# Shaping a minibinder against an elasmobranch phospholipase A2

The target is a phospholipase A2 from Elasmobranchii, the sharks and rays, and the sequence may represent just one domain. The site combines a largely hydrophobic helical surface with neighbouring loops that carry several aromatic side chains.

Target sequence: MDRAFRQPVIFHLFLLYQLMPLALCQDLPIENGSLRSRGMSRRSVLDIAFVLWCYRNRYQFSIYSVNGYGCYCGKGGDGVPLDGFDSCCFNHDCCYESALQASCAKGTNVYFKPNYSLCKLGRAECPEGSDPCSSDLCLCDKQFGECLAIATYRDEYANYQQKFCTEPKRKCPQEERIDVEGETRR

Starting binder, 68 residues: NKILEKIDELMEKMAKNGGDATMYEELKFLKKEFSDKDYPDDGLSEEERQFFLDALEEAIEAYEESQQ

Here is the predicted structure of the unmutated complex.
């Protein structure tokens, strides 16, 4: 018989330090708590994690709750952004895609291309003098951090299942303009 | 000597040297060290610690996928 997990509850997982002393489990591995993207995300989350950490005191939500929000905050992305918070994530995805098509050389491994952001007074700053690719990625992350600071977090969109993102996928602005004009970017 | 400072130092090395197998091994080392329950308290709540562990794991997986 499985208890809720049979495990801790809500347990949780936490285990041990909480209200009750050690339940009866010892050396229980912390498992499953994490919602890692399985092969879907292809960008480094370390830079995003540090930007969210930098802004954390300006937010009315936990930075831990950003991943998995709505249709665009996390791996992949499909449908139409559900609200302003989700639009921050959609716009960040579009910003990265624009940099990869313009200022970043073909074949750039963005997983290891840091954006050189600095955290000053709870805001990201992008120093001058970086190469154009890193500079554009840094500005994407700064815009993302600022966007979330004015967005409203809705608990009903936390850990949203992608199968409910059924509208036609929203195109990034640069995709629409490029398709219509046929102009090449540099 | 907090783990966040070590992660920040690694990101700085990656900016200067590019991502390679050496940086990948350092990512794995940091994730293991950061997961060690004997690691000194670094001022993070357990949720904050898990947030960075998940970020490290995702970076590790991204490197591994790029090698396939």
């Amino acid at each position: 018989m499985d208890r809720a997990f049979r495990q801790p509850v809500i347990f949780h997982l936490f285990l041990l330090y909480q209200l009750m002393p050690l339940a009866l489990c010892q050396d229980l591995p912390i498992e499953n708590g994490s919602l890692r993207s399985r092969g879907m995300s292809r960008r480094s989350v370390l830079d995003i994690a540090f930007v969210l950490w930098c802004y954390r005191n300006r937010y009315q939500f936990s930075i831990y709750s950003v991943n998995g929000y709505g249709c665009y905050c996390g791996k992949g992305g499909d449908g139409v952004p559900l609200d302003g918070f989700d639009s921050c994530c959609f716009n960040h995805d579009c910003c990265y895609e624009s940099a990869l098509q313009a200022s970043c050389a073909k074949g750039t491994n963005v997983y290891f291309k840091p954006n050189y952001s600095l955290c000053k007074l709870g805001r990201a700053e992008c120093p001058e003098g970086s190469d154009p690719c890193s500079s554009d990625l840094c500005l994407c992350d700064k815009q993302f951090g600022e966007c979330l600071a004015i967005a409203t977090y809705r608990d009903e969109y936390a850990n949203y299942q992608q199968k409910f993102c059924t509208e036609p996928k929203r195109k990034c602005p640069q995709e629409e303009r490029i398709d219509v004009e046929g102009e090449t970017r540099r | 000597n907090k783990i966040l400072e070590k992660i920040d130092e690694l990101m700085e090395k990656m900016a200067k040297n590019g991502g390679d197998a050496t940086m990948y091994e350092e990512l794995k080392f940091l994730k293991k060290e950061f997961s060690d329950k004997d690691y000194p308290d670094d001022g993070l709540s357990e949720e904050e610690r898990q947030f960075f562990l998940d970020a490290l794991e995702e970076a590790i997986e991204a490197y591994e996928e790029s090698q396939q």

All structures and binding effects here are computed estimates, which only experiments could confirm.

The binder has three helices. Helix 1 lies against the target's Leu46, Phe50 and Trp53, while helix 3 runs from the target's Tyr64 past Ala49 and Val45 to Tyr111 and Phe112. Each mutant is built on the current lead, the best design so far, and compared with it.

## Helix 1 and the target's aromatic loop

The M11R mutant is predicted to associate with the target more readily than the starting design. The binder's Met11 packs against target Leu46, Asp47 and Phe50. Arginine keeps all three contacts and adds a salt bridge to Asp47, probably the source of the gain. Elsewhere, binder Glu12 meets target Tyr116, and binder Glu65 loses its salt bridge to target Arg42. This becomes the current lead.

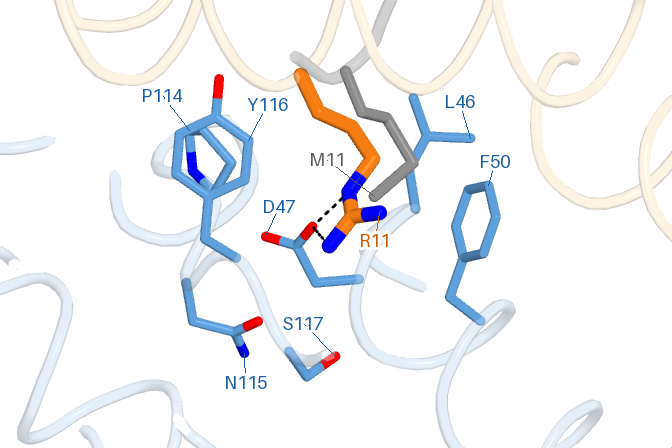
M11R beside target Leu46, Asp47 and Phe50, with the old side chain in gray, the new one in orange and target residues in blue. The close-ups each come from a single predicted structure, whose polar contacts are dashed; the text counts only contacts that most of the models share.

Carrying R11K and L27T, the binder is predicted to be weaker than the current lead. No reliable pose emerges, so the new contacts are unknown. Lysine keeps the charge but may not reach target Asp47 as arginine does, and threonine shortens a helix 2 side chain that rested on target Phe112. Either could be responsible, and neither is kept.

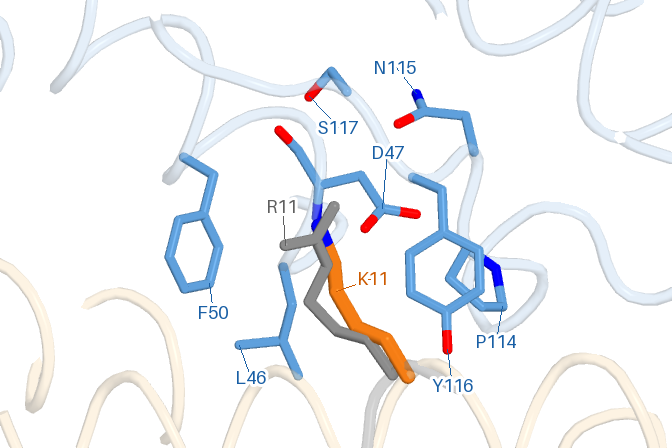
R11K laid onto the earlier design's pose, near target Leu46, Asp47 and Phe50.

The mutant with G19F and A59Q is computed to be a stronger binder. In a binder loop, Gly19 only grazes target Phe112, whereas phenylalanine packs against it. On helix 3, Ala59 touches target Leu46, while glutamine reaches Tyr111 and hydrogen-bonds to its backbone. Binder Met14 and Leu27 lose Phe112, but Asp8 and Ala15 gain target Tyr116. Both swaps are plausible contributors, and both enter the current lead.

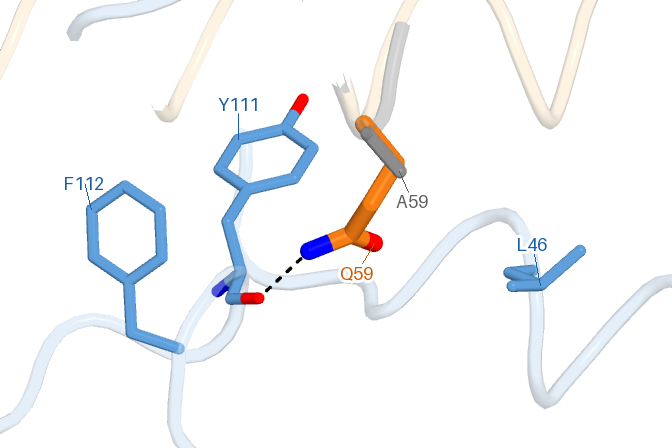
A59Q with target Leu46, Tyr111 and Phe112, the old binder laid onto the new pose.

Take A62R together with Y63V: the pair is predicted to hurt binding. Binder position 62 touches target Tyr111 as either alanine or arginine, but valine at 63 cannot hold the tyrosine's contact with target Phe112. Lost aromatic packing is a reasonable suspect, though the arginine may also cost something. The pair is dropped.

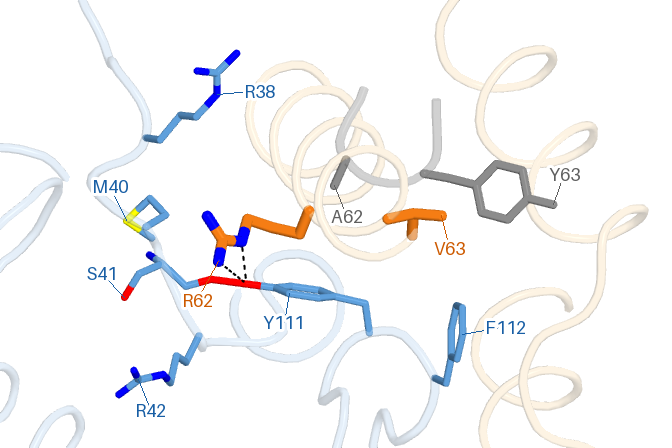
A62R and Y63V near target Arg42, Tyr111 and Phe112.

After D8L, the binder is predicted to bind more loosely. Its Asp8 packs against target Phe50 and Tyr116 and hydrogen-bonds to the latter. Leucine retains only Phe50, and binder Glu12 also lets go of Tyr116. A polar group seems more useful here than extra hydrophobic surface, so aspartate stays.

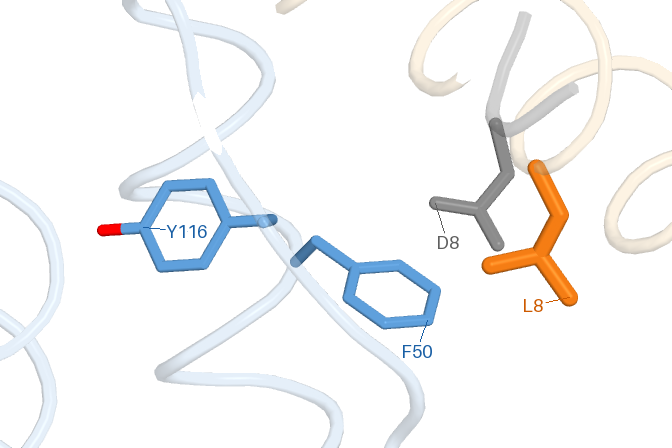
D8L with target Phe50 and Tyr116.

## The central helical surface and its flanks

What A55V does, in the model, is boost binding. The binder's Ala55 touches target Val45 and Leu46, while valine sits against Val45 and Ala49, and the pose shifts. Binder Arg11 now hydrogen-bonds to target Ser117, including its backbone, and Met14 regains target Phe112. Binder Ile7 leaves target Phe50, and Asp8 leaves Tyr116. The benefit may come as much from this reseating as from the larger hydrophobic side chain. Valine joins the current lead.

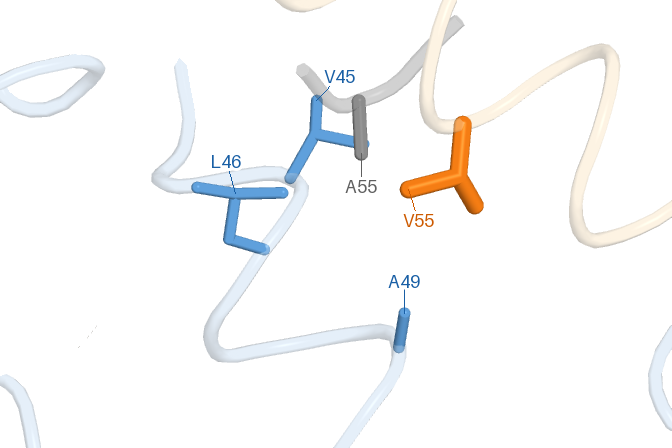
A55V among target Val45, Leu46 and Ala49.

The M14N mutant is expected to associate about as readily as the current lead. The binder's Met14 packs against target Phe112 and Pro114, whereas asparagine hydrogen-bonds to the Phe112 backbone in a shifted pose. The bond perhaps makes up for the lost packing. Methionine is retained.

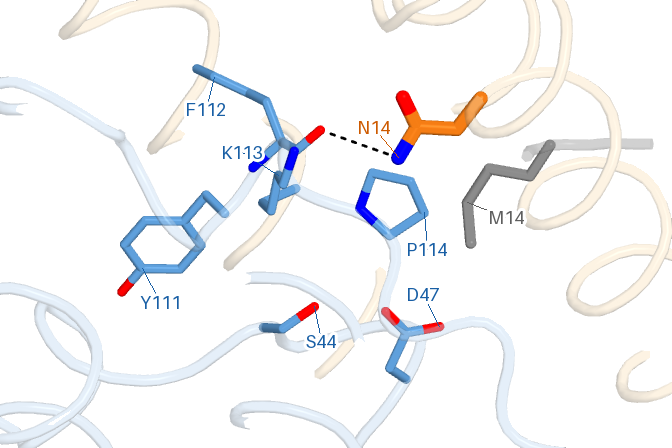
M14N beside target Phe112 and Pro114.

With Q50D, the design is computed to be a weaker binder. Its Gln50 rests on target Tyr64, but the shorter, charged aspartate finds no lasting partner. As the pose moves, binder Glu47 loses a hydrogen bond to target Ser62, and Leu44 comes off target Trp53. New packing along helix 1 apparently fails to compensate, and the swap is set aside.

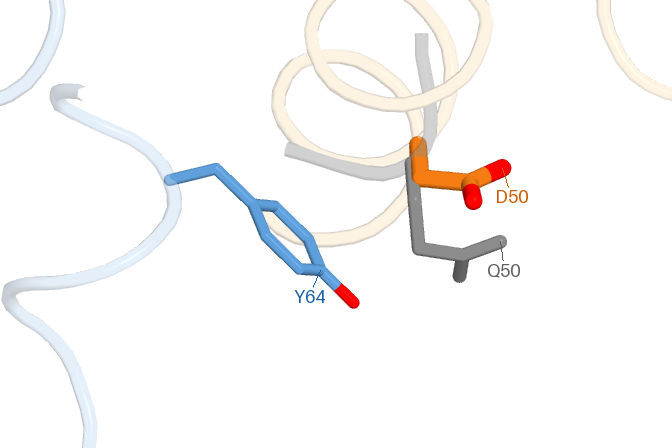
Q50D near target Tyr64, the old binder laid onto the new pose.

The E48D mutant is also modelled as weaker than the current lead. Both acids at binder position 48 touch target Trp53, so the contacts alone do not explain it. The pose does shift, and aspartate's shorter reach or poorer helix propensity could matter. Glutamate stays.

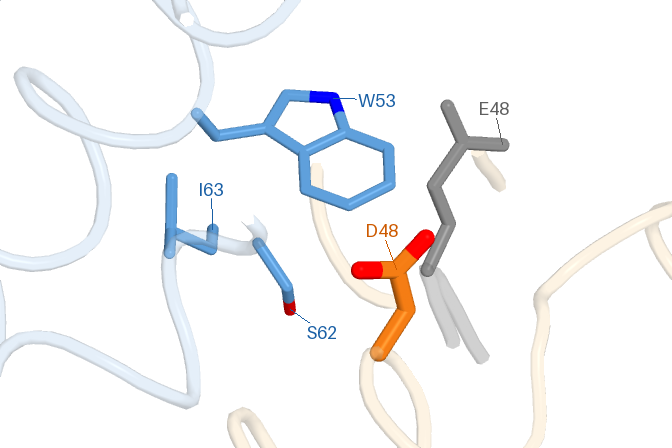
E48D with target Trp53, Ser62 and Ile63.

Consider L4I, which is predicted to help binding. The binder's Leu4 touches target Trp53, while isoleucine touches both Trp53 and Phe50. The two side chains are the same size, so the different branching presumably fits these rings better. Binder Arg11 loses its packing against target Asp47 but keeps the salt bridge. This mutant becomes the current lead.

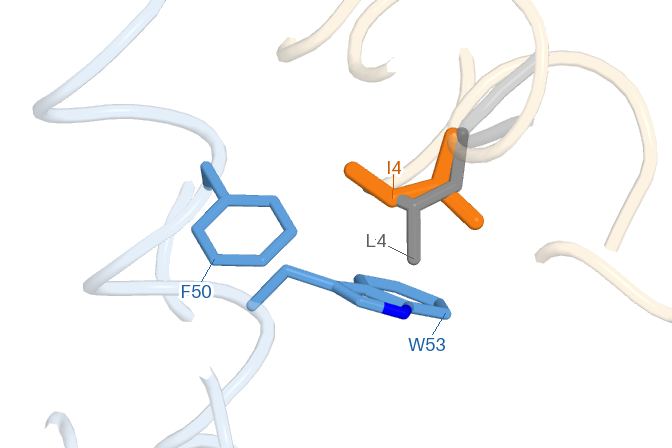
L4I against target Phe50 and Trp53.

After I7F and M23Q, binding is expected to be looser. The binder's Ile7 only brushes target Leu46, whereas phenylalanine packs against Leu46, Ala49 and Phe50. However, binder Ile4 loses Phe50, suggesting that the ring crowds its neighbour. Position 23 on helix 2 has no persistent target contact as either residue, though an indirect effect remains possible. Neither swap is kept.

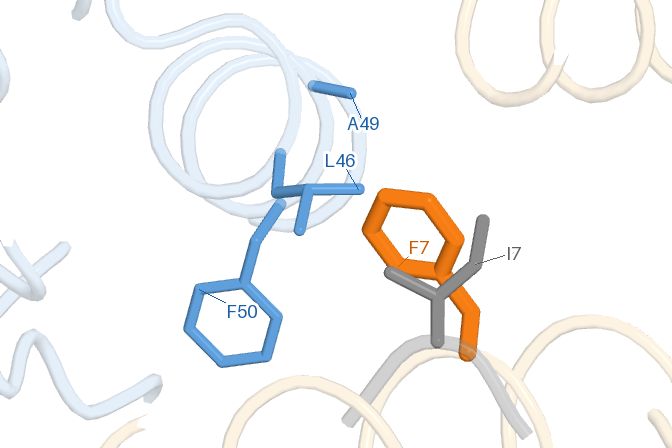
I7F with target Leu46, Ala49 and Phe50.

## Polar contacts and the aromatic rim

E47D essentially leaves predicted binding as it was. The binder's Glu47 hydrogen-bonds to target Ser62 and packs against Tyr64, while aspartate touches both without the bond. That bond therefore seems to add little. The current lead is unchanged.

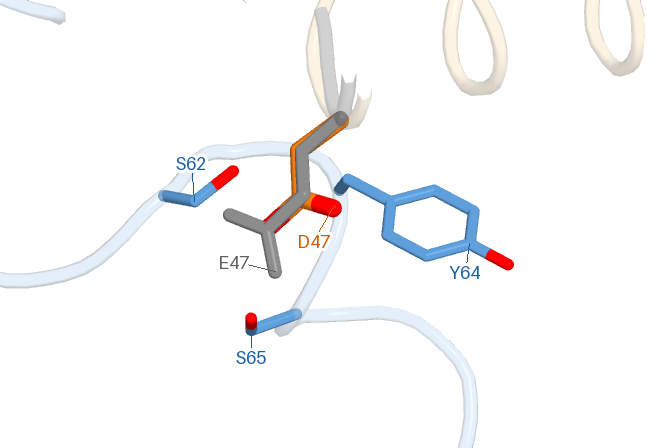
E47D near target Ser62, Tyr64 and Ser65.

The mutant with R11F and E48L is computed to associate far less readily. Phenylalanine at binder position 11 still packs against target Leu46 and Phe50, but cannot make arginine's salt bridge to Asp47 or its hydrogen bonds to Ser117. Leucine at 48 keeps the contact with target Trp53. The pose shifts, and binder Ile4 and Asp8 both leave Phe50. The lost polar network is the likeliest cause, although the leucine may contribute. Both swaps are discarded.

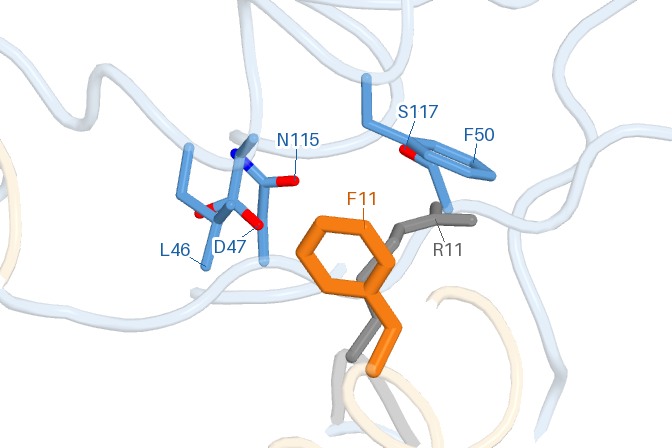
R11F with target Leu46, Asp47, Phe50 and Ser117, the old binder laid onto the new pose.

Carrying F19L and Q59A, the binder is expected to be much weaker. Leucine at 19 still touches target Phe112, as phenylalanine does. Alanine at 59 gives up glutamine's packing on target Val45 and Leu46 and its bond to the Tyr111 backbone. The shifted pose gains a salt bridge between binder Glu48 and target Arg56, but loses packing along helix 1. Position 59 shows the clearer damage, though the two effects cannot be separated. The pair is not kept.

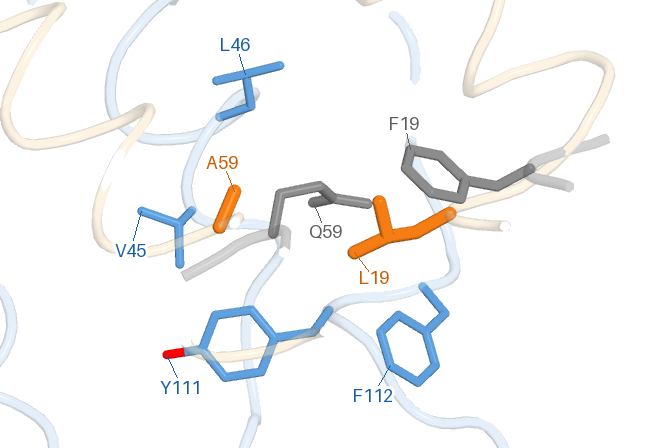
Q59A and F19L with target Val45, Leu46, Tyr111 and Phe112.

The Q59M mutant is predicted to be a weaker binder than the current lead. Methionine keeps the contacts with target Val45 and Leu46 and adds packing on Tyr111 and Phe112, but cannot donate glutamine's hydrogen bond. The pose moves, and binder Ile4 and Asp8 lose target Phe50. This single swap suggests that the backbone bond helps hold the binder in register, and glutamine stays.

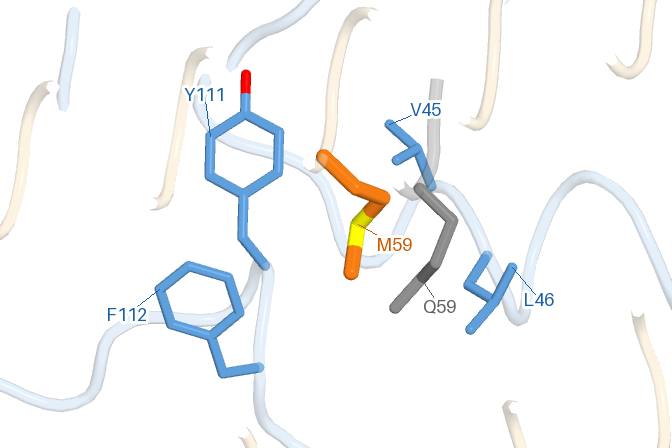
Q59M among target Val45, Leu46, Tyr111 and Phe112.

Now take Y63R, which hurts binding in the model. Arginine at binder position 63 still touches target Phe112, though the pose shifts, so no lost contact explains the result. Together with the earlier valine mutant, it hints that a rigid aromatic ring suits this spot. Tyrosine is retained.

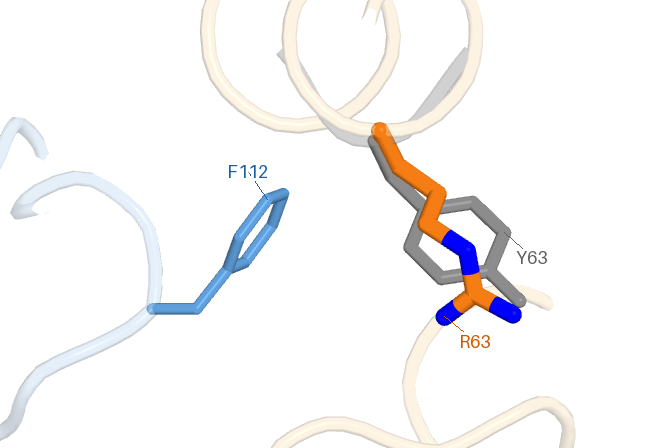
Y63R beside target Phe112, the old binder laid onto the new pose.

After N1T, the binder is expected to bind about as before. Its Asn1 packs against target Trp53, which threonine only skims. A contact at the chain's tip, where residues are often mobile, seems to count for little. The swap is not adopted.

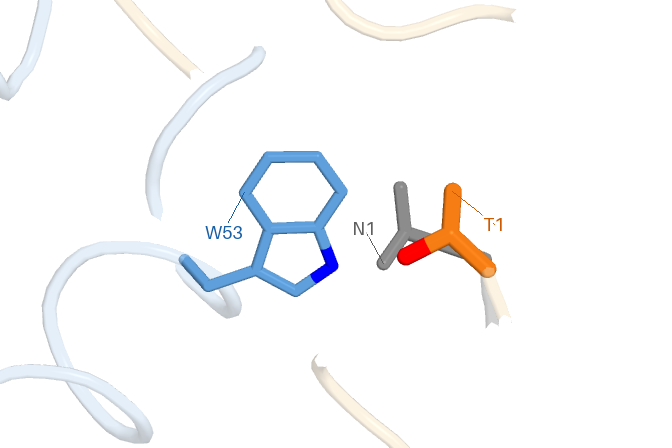
N1T near target Trp53.

## The assembled interface

The best design carries L4I, M11R, G19F, A55V and A59Q. It is predicted to bind far better than the starting design, with a confidently modelled interface.

Final binder: NKIIEKIDELREKMAKNGFDATMYEELKFLKKEFSDKDYPDDGLSEEERQFFLDVLEEQIEAYEESQQ

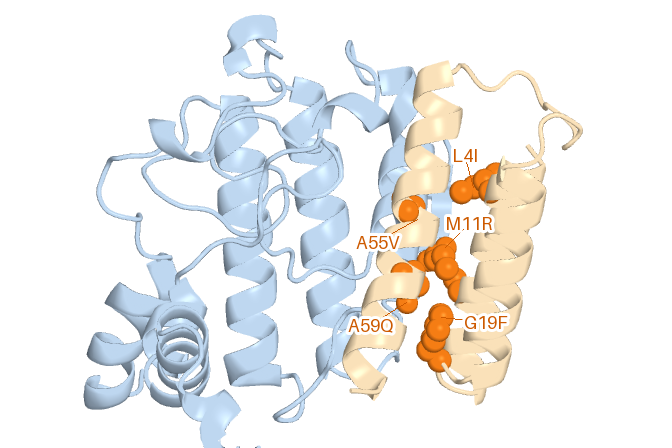
The whole final complex, with the target in pale blue, the binder in pale orange and side chains that differ from the start as orange spheres.

## What this target wants from a binder

The predictions favor close hydrophobic packing secured by well-placed polar groups. Binder position 11 suits arginine, which lies across target Leu46 and Phe50 while bonding to Asp47 and Ser117. Position 59 suits glutamine, which reaches the target's Tyr111 backbone.

For packing, the models prefer compact, branched side chains: isoleucine at binder position 4 against target Phe50 and Trp53, and valine at 55 against target Val45 and Ala49. Aromatics at binder positions 19 and 63 appear to suit target Phe112, though position 19 is never varied alone. Binder Phe51 and Phe52 also pack into the site, but remain untested.

The predictions argue against hydrophobic replacements for binder Asp8, Arg11 or Gln59, and against shortening Glu48 or Gln50 to aspartate. A bulky ring at 7 also looks risky, since added contacts can come at a neighbour's expense. Binder positions 1, 14 and 47 each tolerate the one alternative tried.